# Mutating a nanobody against a P-II nitrogen regulator

The target is a P-II family nitrogen regulator from Rhodohalobacter, possibly one domain of the full protein.

Target sequence: MKEIKAMIRPEMFENVYQELRSAGYCCLTVYHGEGIGRHGDPDNLNATLEFPFLHSKIVKIEIVAADEQQDEVVNIIRQAACTNNKGDGIIYSSEIDAAMSIRTGETGEVVL

The binder is a nanobody, starting from this sequence: EVQLVESGGGLVQAGGSLRLSCVASGIDISNSGMAWYRQPPGNERDWVATITLRGTVYADSVKGRFTVSRDNAKNTLYLQMNSLEPEDTATYYCWDGDDRIWGQGTLVTVSS

Predicted structure:
Amino acid sequence: MKEIKAMIRPEMFENVYQELRSAGYCCLTVYHGEGIGRHGDPDNLNATLEFPFLHSKIVKIEIVAADEQQDEVVNIIRQAACTNNKGDGIIYSSEIDAAMSIRTGETGEVVL
Amino acid sequence: EVQLVESGGGLVQAGGSLRLSCVASGIDISNSGMAWYRQPPGNERDWVATITLRGTVYADSVKGRFTVSRDNAKNTLYLQMNSLEPEDTATYYCWDGDDRIWGQGTLVTVSS
């Protein structure tokens, strides 16, 4: 199993979600945050009293998929989130050794 | 019950073209995402292309050479394969992520 993480523009989240859902990937976790550095959008940099460094807003999504589905998920996210501008974000994935349903205790890909 | 039946495979020389068909029953493909995968001899199954509600996504290895399309009236998914290379030799499968159903596959052999 793979965990796929993507740091994307907040305004692209709806498009990414709709494309993933259309392909059968309806279960994802969403976080809101701030990005600093190379992948930030230079045209939307902000500073606040709570975060006084230049930063841009991001959305992080997390999704778990079978190994053979990693490339599909990665490329759906890439195409749906891409604007061809600096600040489009980054996708990375990692191996997951195990997954379990909290309610049932079921393990493995059956929980996906 | 969802069933997927692929056809159109065969032997073709490098540089040639072939069109694969996947006839679906038990689902309406106009409202769902579907994918093409392929399994080269002795290798794991690889993602090729996905059609979603909003568009199409391709693996980098086939982009520009392969085109996925659908005919909603015939409930049929197509894969047009152009500029075929020996590395494209594989059994090609149609996939529906919602029901986790594979077709039986159709063999494509590309000779040098």

The site comprises two helical stretches of the target, Asn15 to Ala23 and Glu68 to Gln79, plus loop residues Gly24 and Tyr25. Numbering is sequential along each chain, with no antibody scheme.

Every structure and outcome here is a model's prediction, not a laboratory finding. Each mutant is built on the best design so far, the baseline, and compared with it.

## Tyr58→Ile/Gly97→Asp

The Tyr58→Ile/Gly97→Asp mutant and the baseline bind about equally: true or false? False; it is predicted to bind far worse.

The binder's Tyr58 (CDR2) only brushes target Asn75, and Gly97 (CDR3) only brushes target Ala23. The mutant has no reliable pose. Aspartate may crowd a spot suited to glycine, but these faint contacts do not explain the loss.

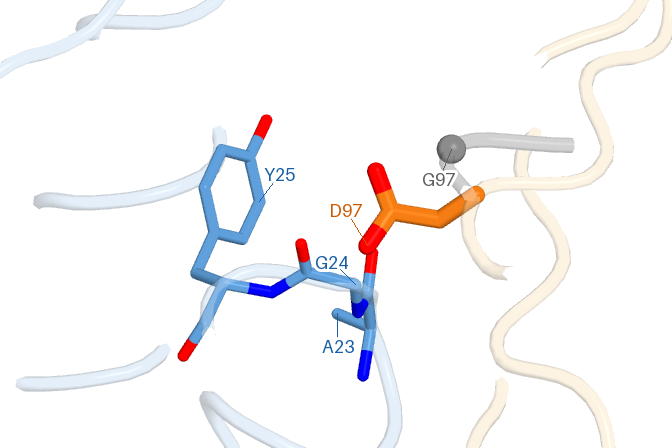
Gly97→Asp overlaid on the baseline pose, with the old residue gray, the new one orange, and target Ala23, Gly24 and Tyr25 blue. Dashes in these pictures mark polar contacts in a single prediction; the text counts only contacts that most of the models share.

## Thr52→Gln/Arg54→Asn

How does Thr52→Gln/Arg54→Asn affect affinity? Predicted affinity falls sharply.

In the baseline's CDR2, Thr52 hydrogen-bonds to target Glu19 and rests against Ser22 and Ala23, while Arg54 forms a salt bridge with Glu19. The mutant finds no convincing placement. Glutamine may be too long for threonine's niche, though either mutation could be responsible.

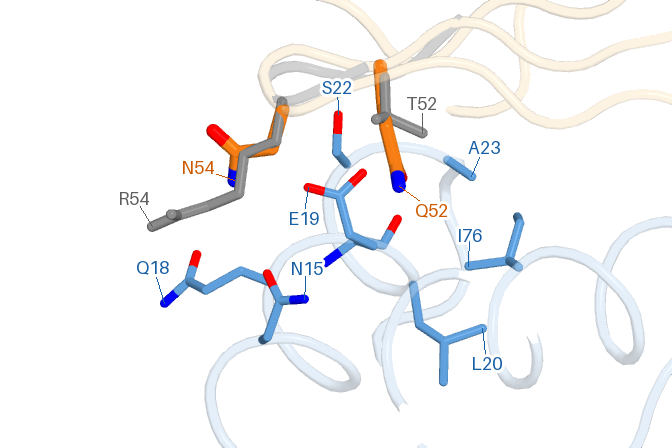
Thr52→Gln/Arg54→Asn overlaid on the baseline pose, near target Glu19, Ser22 and Ala23.

## Thr50→Ile/Asp98→Glu

Does Thr50→Ile/Asp98→Glu improve binding? No, the model predicts a large regression.

The binder's Thr50 (CDR2) lies against target Glu72 and hydrogen-bonds to it; Asp98 (CDR3) has no lasting contact. The mutant's pose is unresolved. Isoleucine lacks a hydroxyl to offer the carboxylate, making it the likelier cause.

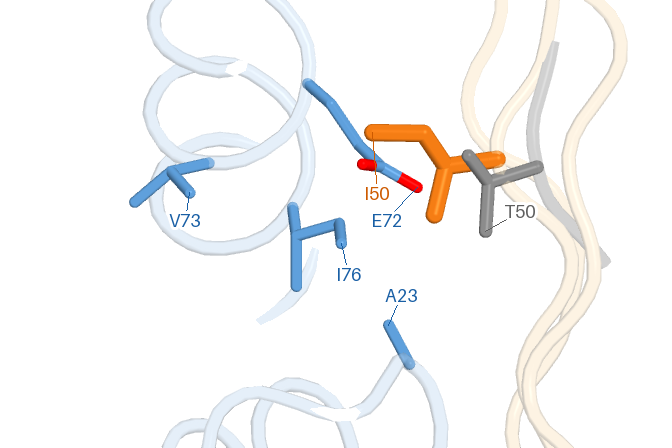
Thr50→Ile overlaid on the baseline pose, near target Glu72 and Ile76.

## Gly33→Asn/Thr50→Val

True or false: Gly33→Asn/Thr50→Val leaves binding about the same? False; computed binding is much weaker.

The binder's Gly33 (CDR1) makes a backbone-to-backbone hydrogen bond with target Ser22, a close approach that a side chain might obstruct. Valine keeps Thr50's shape but cannot hydrogen-bond to target Glu72. No dependable pose emerges, and the two effects cannot be separated.

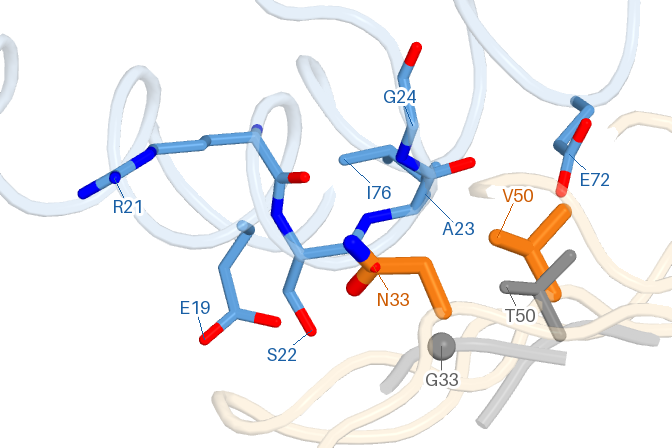
Gly33→Asn/Thr50→Val overlaid on the baseline pose, near target Ser22 and Glu72.

## Arg54→Leu

What does Arg54→Leu do to affinity? Predicted affinity rises greatly.

The binder gives up its salt bridge to target Glu19, and leucine lies against both Gln18 and Glu19. Elsewhere, binder Arg45 gains a salt bridge with target Glu68, which binder Trp102 also now touches. Leucine may suit the nonpolar stems of those polar side chains and let the nanobody settle better. This mutant becomes the baseline.

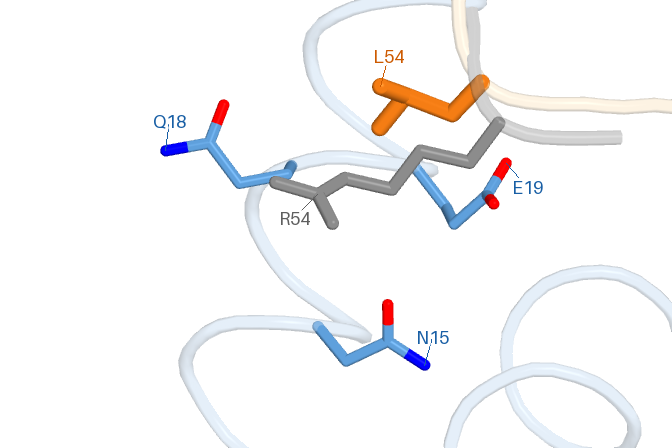
Arg54→Leu beside target Asn15, Gln18 and Glu19.

## Ala35→Tyr/Leu54→His

Is Ala35→Tyr/Leu54→His an improvement? No, it is expected to bind far worse.

The binder's Ala35 (CDR1) just reaches target Glu72, so a tyrosine ring may not fit there. Histidine also replaces the leucine covering target Gln18 and Glu19 with a more polar ring. The model cannot place the mutant with confidence, and either change could be why.

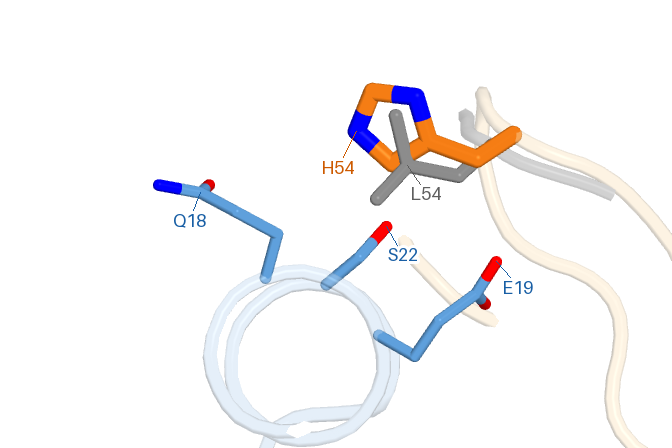
Leu54→His overlaid on the baseline pose, near target Gln18, Glu19 and Ser22.

## Thr52→Asn/Val57→Gln

Thr52→Asn/Val57→Gln binds about as well as the baseline: true or false? False; predicted binding is far weaker.

The binder's Val57 (CDR2) nestles against target Asn75, Ile76 and Gln79, and Thr52 hydrogen-bonds to Glu19. With amides at both positions, no reliable pose remains. Losing compact, branched side chains may spoil the fit to both helices.

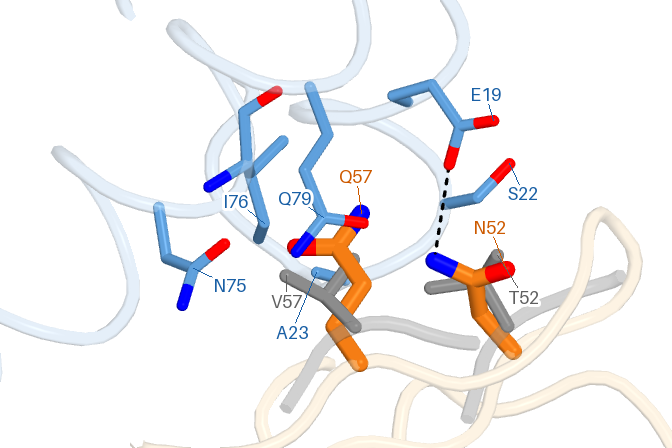
Thr52→Asn/Val57→Gln with target Glu19, Asn75, Ile76 and Gln79.

## Trp95→Leu/Asp98→Tyr

How does affinity respond to Trp95→Leu/Asp98→Tyr? It is predicted to increase.

In the binder's CDR3, Trp95 grazes target Gln69, whereas leucine makes no lasting contact. Asp98 grazes target Arg21 and Gly24, and tyrosine only Gly24.

More changes elsewhere. Binder Tyr37 now presses against target Glu68 and Glu72, and Thr52 shifts its packing from Ser22 to Ile76. Binder Leu53 loses its backbone hydrogen bond to Ser22, and Leu54 leaves Gln18. The benefit may come from this reseating, and neither mutation can be credited alone. Both join the baseline.

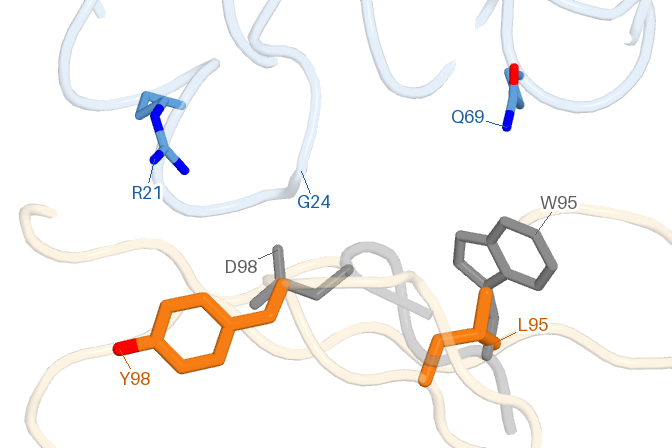
Trp95→Leu/Asp98→Tyr near target Arg21, Gly24 and Gln69.

## Thr52→Ser/Val57→Asn

Does Thr52→Ser/Val57→Asn make a better binder? No, the prediction is a steep decline.

The binder's Thr52 and Val57 both touch target Ile76. Serine keeps a hydroxyl for target Glu19 but lacks threonine's methyl, and asparagine is polar. The pose becomes uncertain, perhaps because Ile76 loses its nonpolar cover.

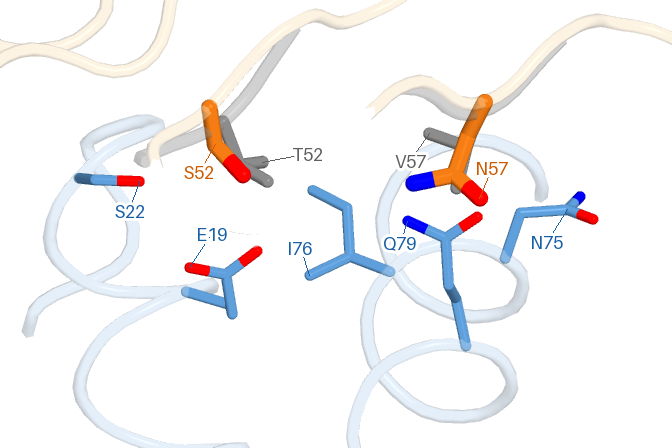
Thr52→Ser/Val57→Asn overlaid on the baseline pose, near target Glu19 and Ile76.

## Leu53→Gln

True or false: the Leu53→Gln mutant and the baseline bind about equally? True, according to the model.

The binder's Leu53 (CDR2) rests on target Ser22, while glutamine only skims Glu19. Binder Leu54 gains contact with target Ala80 as Thr52 and Val57 lose Ile76. These shifts may offset each other. The baseline keeps leucine.

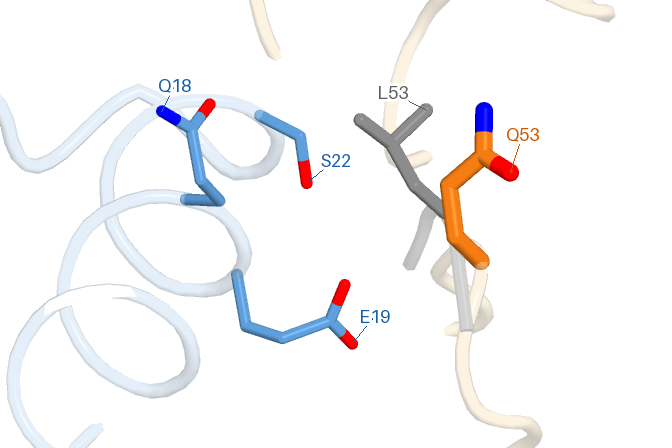
Leu53→Gln near target Gln18, Glu19 and Ser22.

## Thr52→Glu/Val57→Asp

What is the effect of Thr52→Glu/Val57→Asp on affinity? Computed affinity drops steeply.

Glutamate replaces the binder's hydrogen-bond donor to target Glu19 with a like charge, and aspartate replaces the valine against target Ile76. The mutant has no trustworthy pose. Repulsion and the cost of burying charges are both plausible causes.

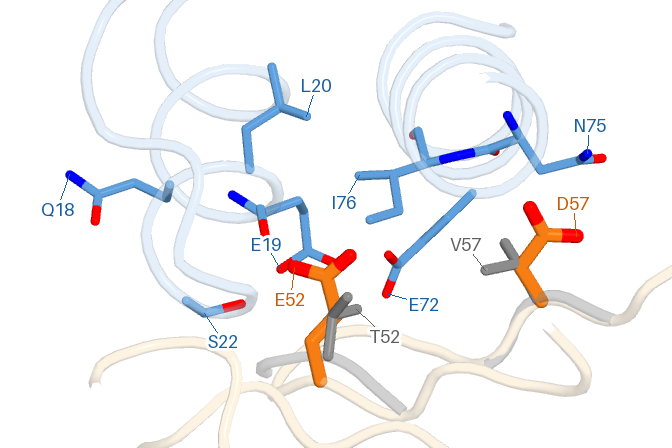
Thr52→Glu/Val57→Asp overlaid on the baseline pose, near target Glu19, Glu72 and Ile76.

## Val57→Glu

Does Val57→Glu improve on the baseline? No, it is predicted to bind much more weakly.

This mutation alone removes the binder's valine from target Asn75, Ile76 and Gln79 and leaves no convincing pose. Together with the paired glutamine, asparagine and aspartate mutants, it suggests that this patch prefers a compact nonpolar side chain.

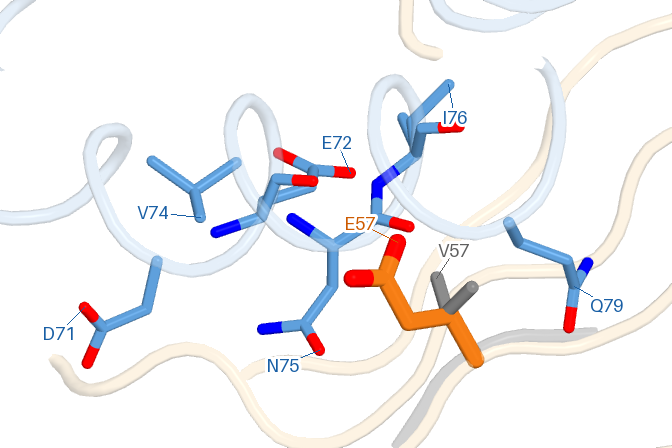
Val57→Glu overlaid on the baseline pose, near target Asn75, Ile76 and Gln79.

## Thr56→Leu/Arg100→Ile

Thr56→Leu/Arg100→Ile makes little difference to binding: true or false? False; modelled binding is far worse.

The binder's Arg100 (CDR3) forms a salt bridge with target Glu72, hydrogen-bonds to Tyr25 and the Ala23 backbone, and lies against Tyr25. Isoleucine keeps none of this, and binder Gly97 loses its backbone hydrogen bond to target Gly24. Position 56 (CDR2) goes from brushing target Gln79 to bonding with it through the backbone, apparently too little compensation.

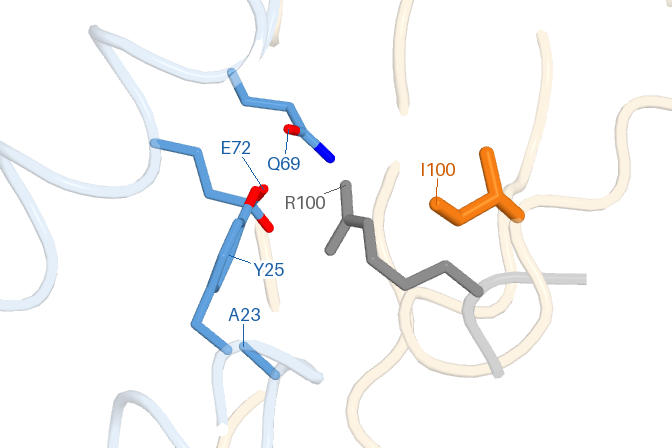
Arg100→Ile near target Ala23, Tyr25, Gln69 and Glu72.

## Thr50→Pro/Leu53→Arg

How does Thr50→Pro/Leu53→Arg change affinity? A large decrease is predicted.

Proline removes the binder's Thr50 hydrogen bond to target Glu72 and may distort the strand. Arginine replaces the leucine on target Ser22. No reliable pose results. Since position 53 accepts glutamine, proline is the stronger suspect, though it is not tested alone.

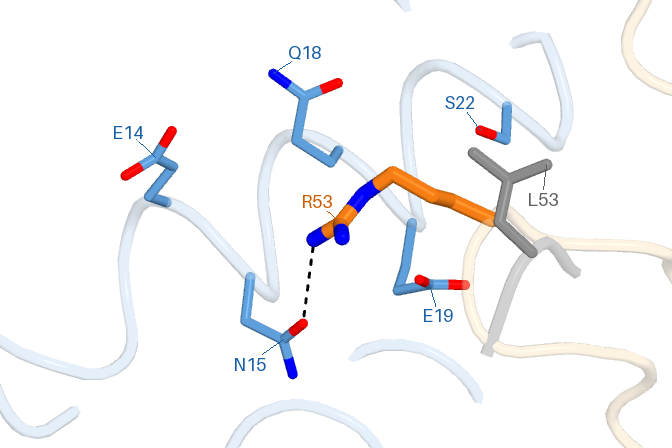
Leu53→Arg near target Gln18, Glu19 and Ser22.

## Arg100→Ile

Is Arg100→Ile by itself an improvement? No, it is a large predicted regression.

Isoleucine holds none of arginine's contacts with target Ala23, Tyr25 and Glu72. Packing also loosens between binder Tyr37 and target Glu72, Thr52 and Ile76, and Val57 and Gln79. This mutation suffices for the loss, probably because arginine's reach and charge tie the target's loop and helix to the binder.

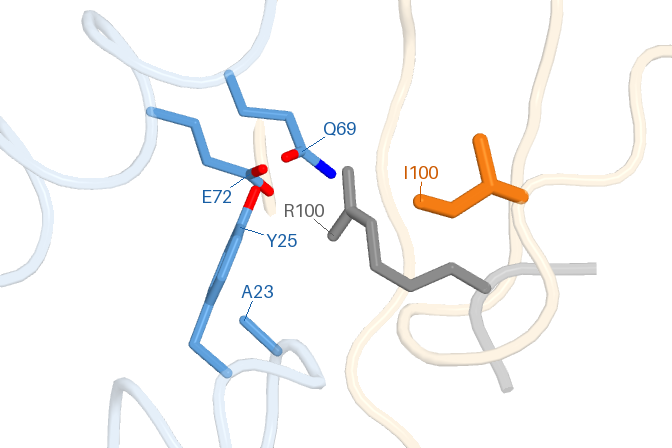
Arg100→Ile with target Ala23, Tyr25, Gln69 and Glu72.

## Thr50→His/Gly97→Phe

True or false: Thr50→His/Gly97→Phe matches the baseline? False; binding is expected to be far weaker.

In the baseline, Thr50 hydrogen-bonds to target Glu72, and Gly97 pairs backbone to backbone with target Gly24. The mutant cannot be placed with confidence. Either ring may be too bulky for such close quarters.

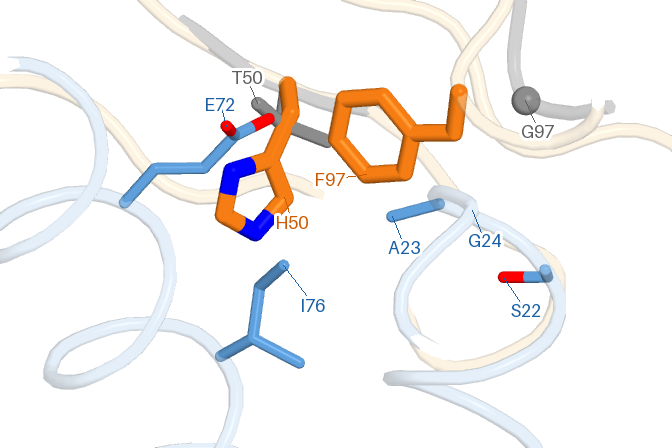
Thr50→His/Gly97→Phe overlaid on the baseline pose, near target Gly24 and Glu72.

## Gly33→Lys/Arg100→Gln

What happens to affinity with Gly33→Lys/Arg100→Gln? It falls greatly in the prediction.

The binder's Lys33 touches target Ala23 and forms a salt bridge with Glu72, but glycine's backbone bond to Ser22 is gone. Gln100 merely grazes target Gln69, losing arginine's whole network. Supplying a positive charge from another position seems not to replace those interactions.

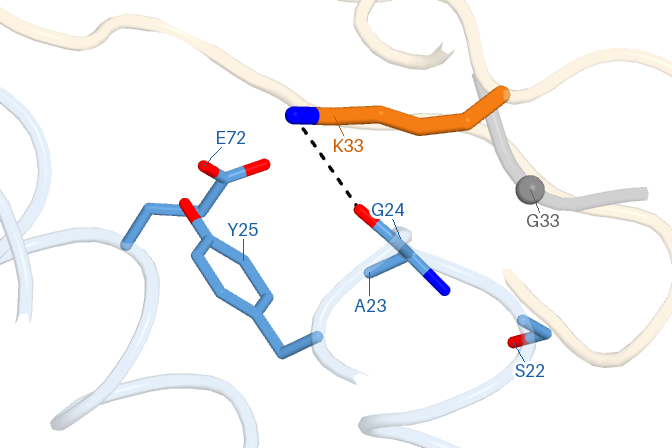
Gly33→Lys near target Ser22, Ala23 and Glu72.

## Leu53→Met

Does Leu53→Met improve binding? No; predicted binding is neither better nor worse.

Like glutamine, methionine leaves target Ser22 and only skims Glu19. Binder Leu54 gains target Ala80 and Arg100 gains Gly24, while Thr52 loses Ile76. Leucine's contact with Ser22 appears dispensable. The baseline stands.

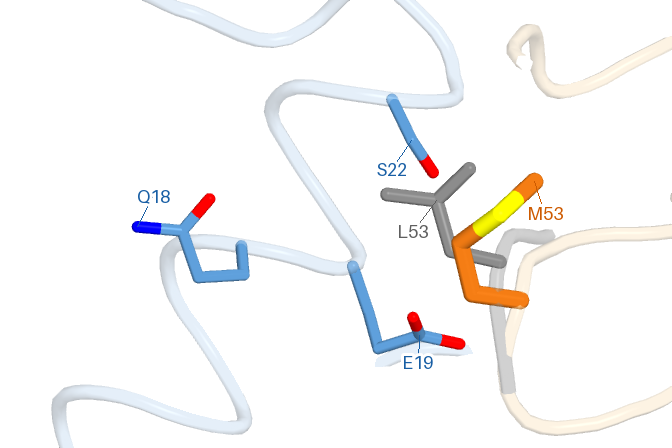
Leu53→Met near target Gln18, Glu19 and Ser22.

## Arg54→Leu/Trp95→Leu/Asp98→Tyr

The best design overall carries these three mutations. It has a confidently modelled interface and is predicted to bind far better than the starting nanobody.

Final sequence: EVQLVESGGGLVQAGGSLRLSCVASGIDISNSGMAWYRQPPGNERDWVATITLLGTVYADSVKGRFTVSRDNAKNTLYLQMNSLEPEDTATYYCLDGYDRIWGQGTLVTVSS

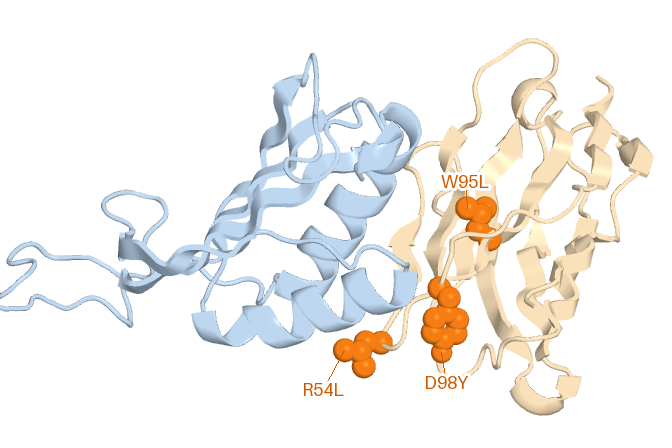
The final complex, with the target pale blue, the binder pale orange and the mutated side chains as orange spheres.

## What this target wants

The predictions favor a binder that surrounds target Glu72, with hydrogen bonds from Tyr37 and Thr50, packing from Trp47, and a salt bridge from Arg100, which also grips Ala23 and Tyr25. They favor compact, nonpolar Val57 against target Asn75, Ile76 and Gln79, and leucine over arginine at binder position 54, beside Glu19. Single mutants support the choices at 54, 57 and 100.

Paired mutants suggest keeping threonine at binder positions 50 and 52, alanine at 35, and glycine at 33 and 97, where the backbones meet. Leu95 and Tyr98 are favored as a pair, while position 53 accepts leucine, glutamine or methionine.

The predictions argue against polar or acidic side chains at 57, replacing Arg100, and adding bulk where small residues approach the target closely.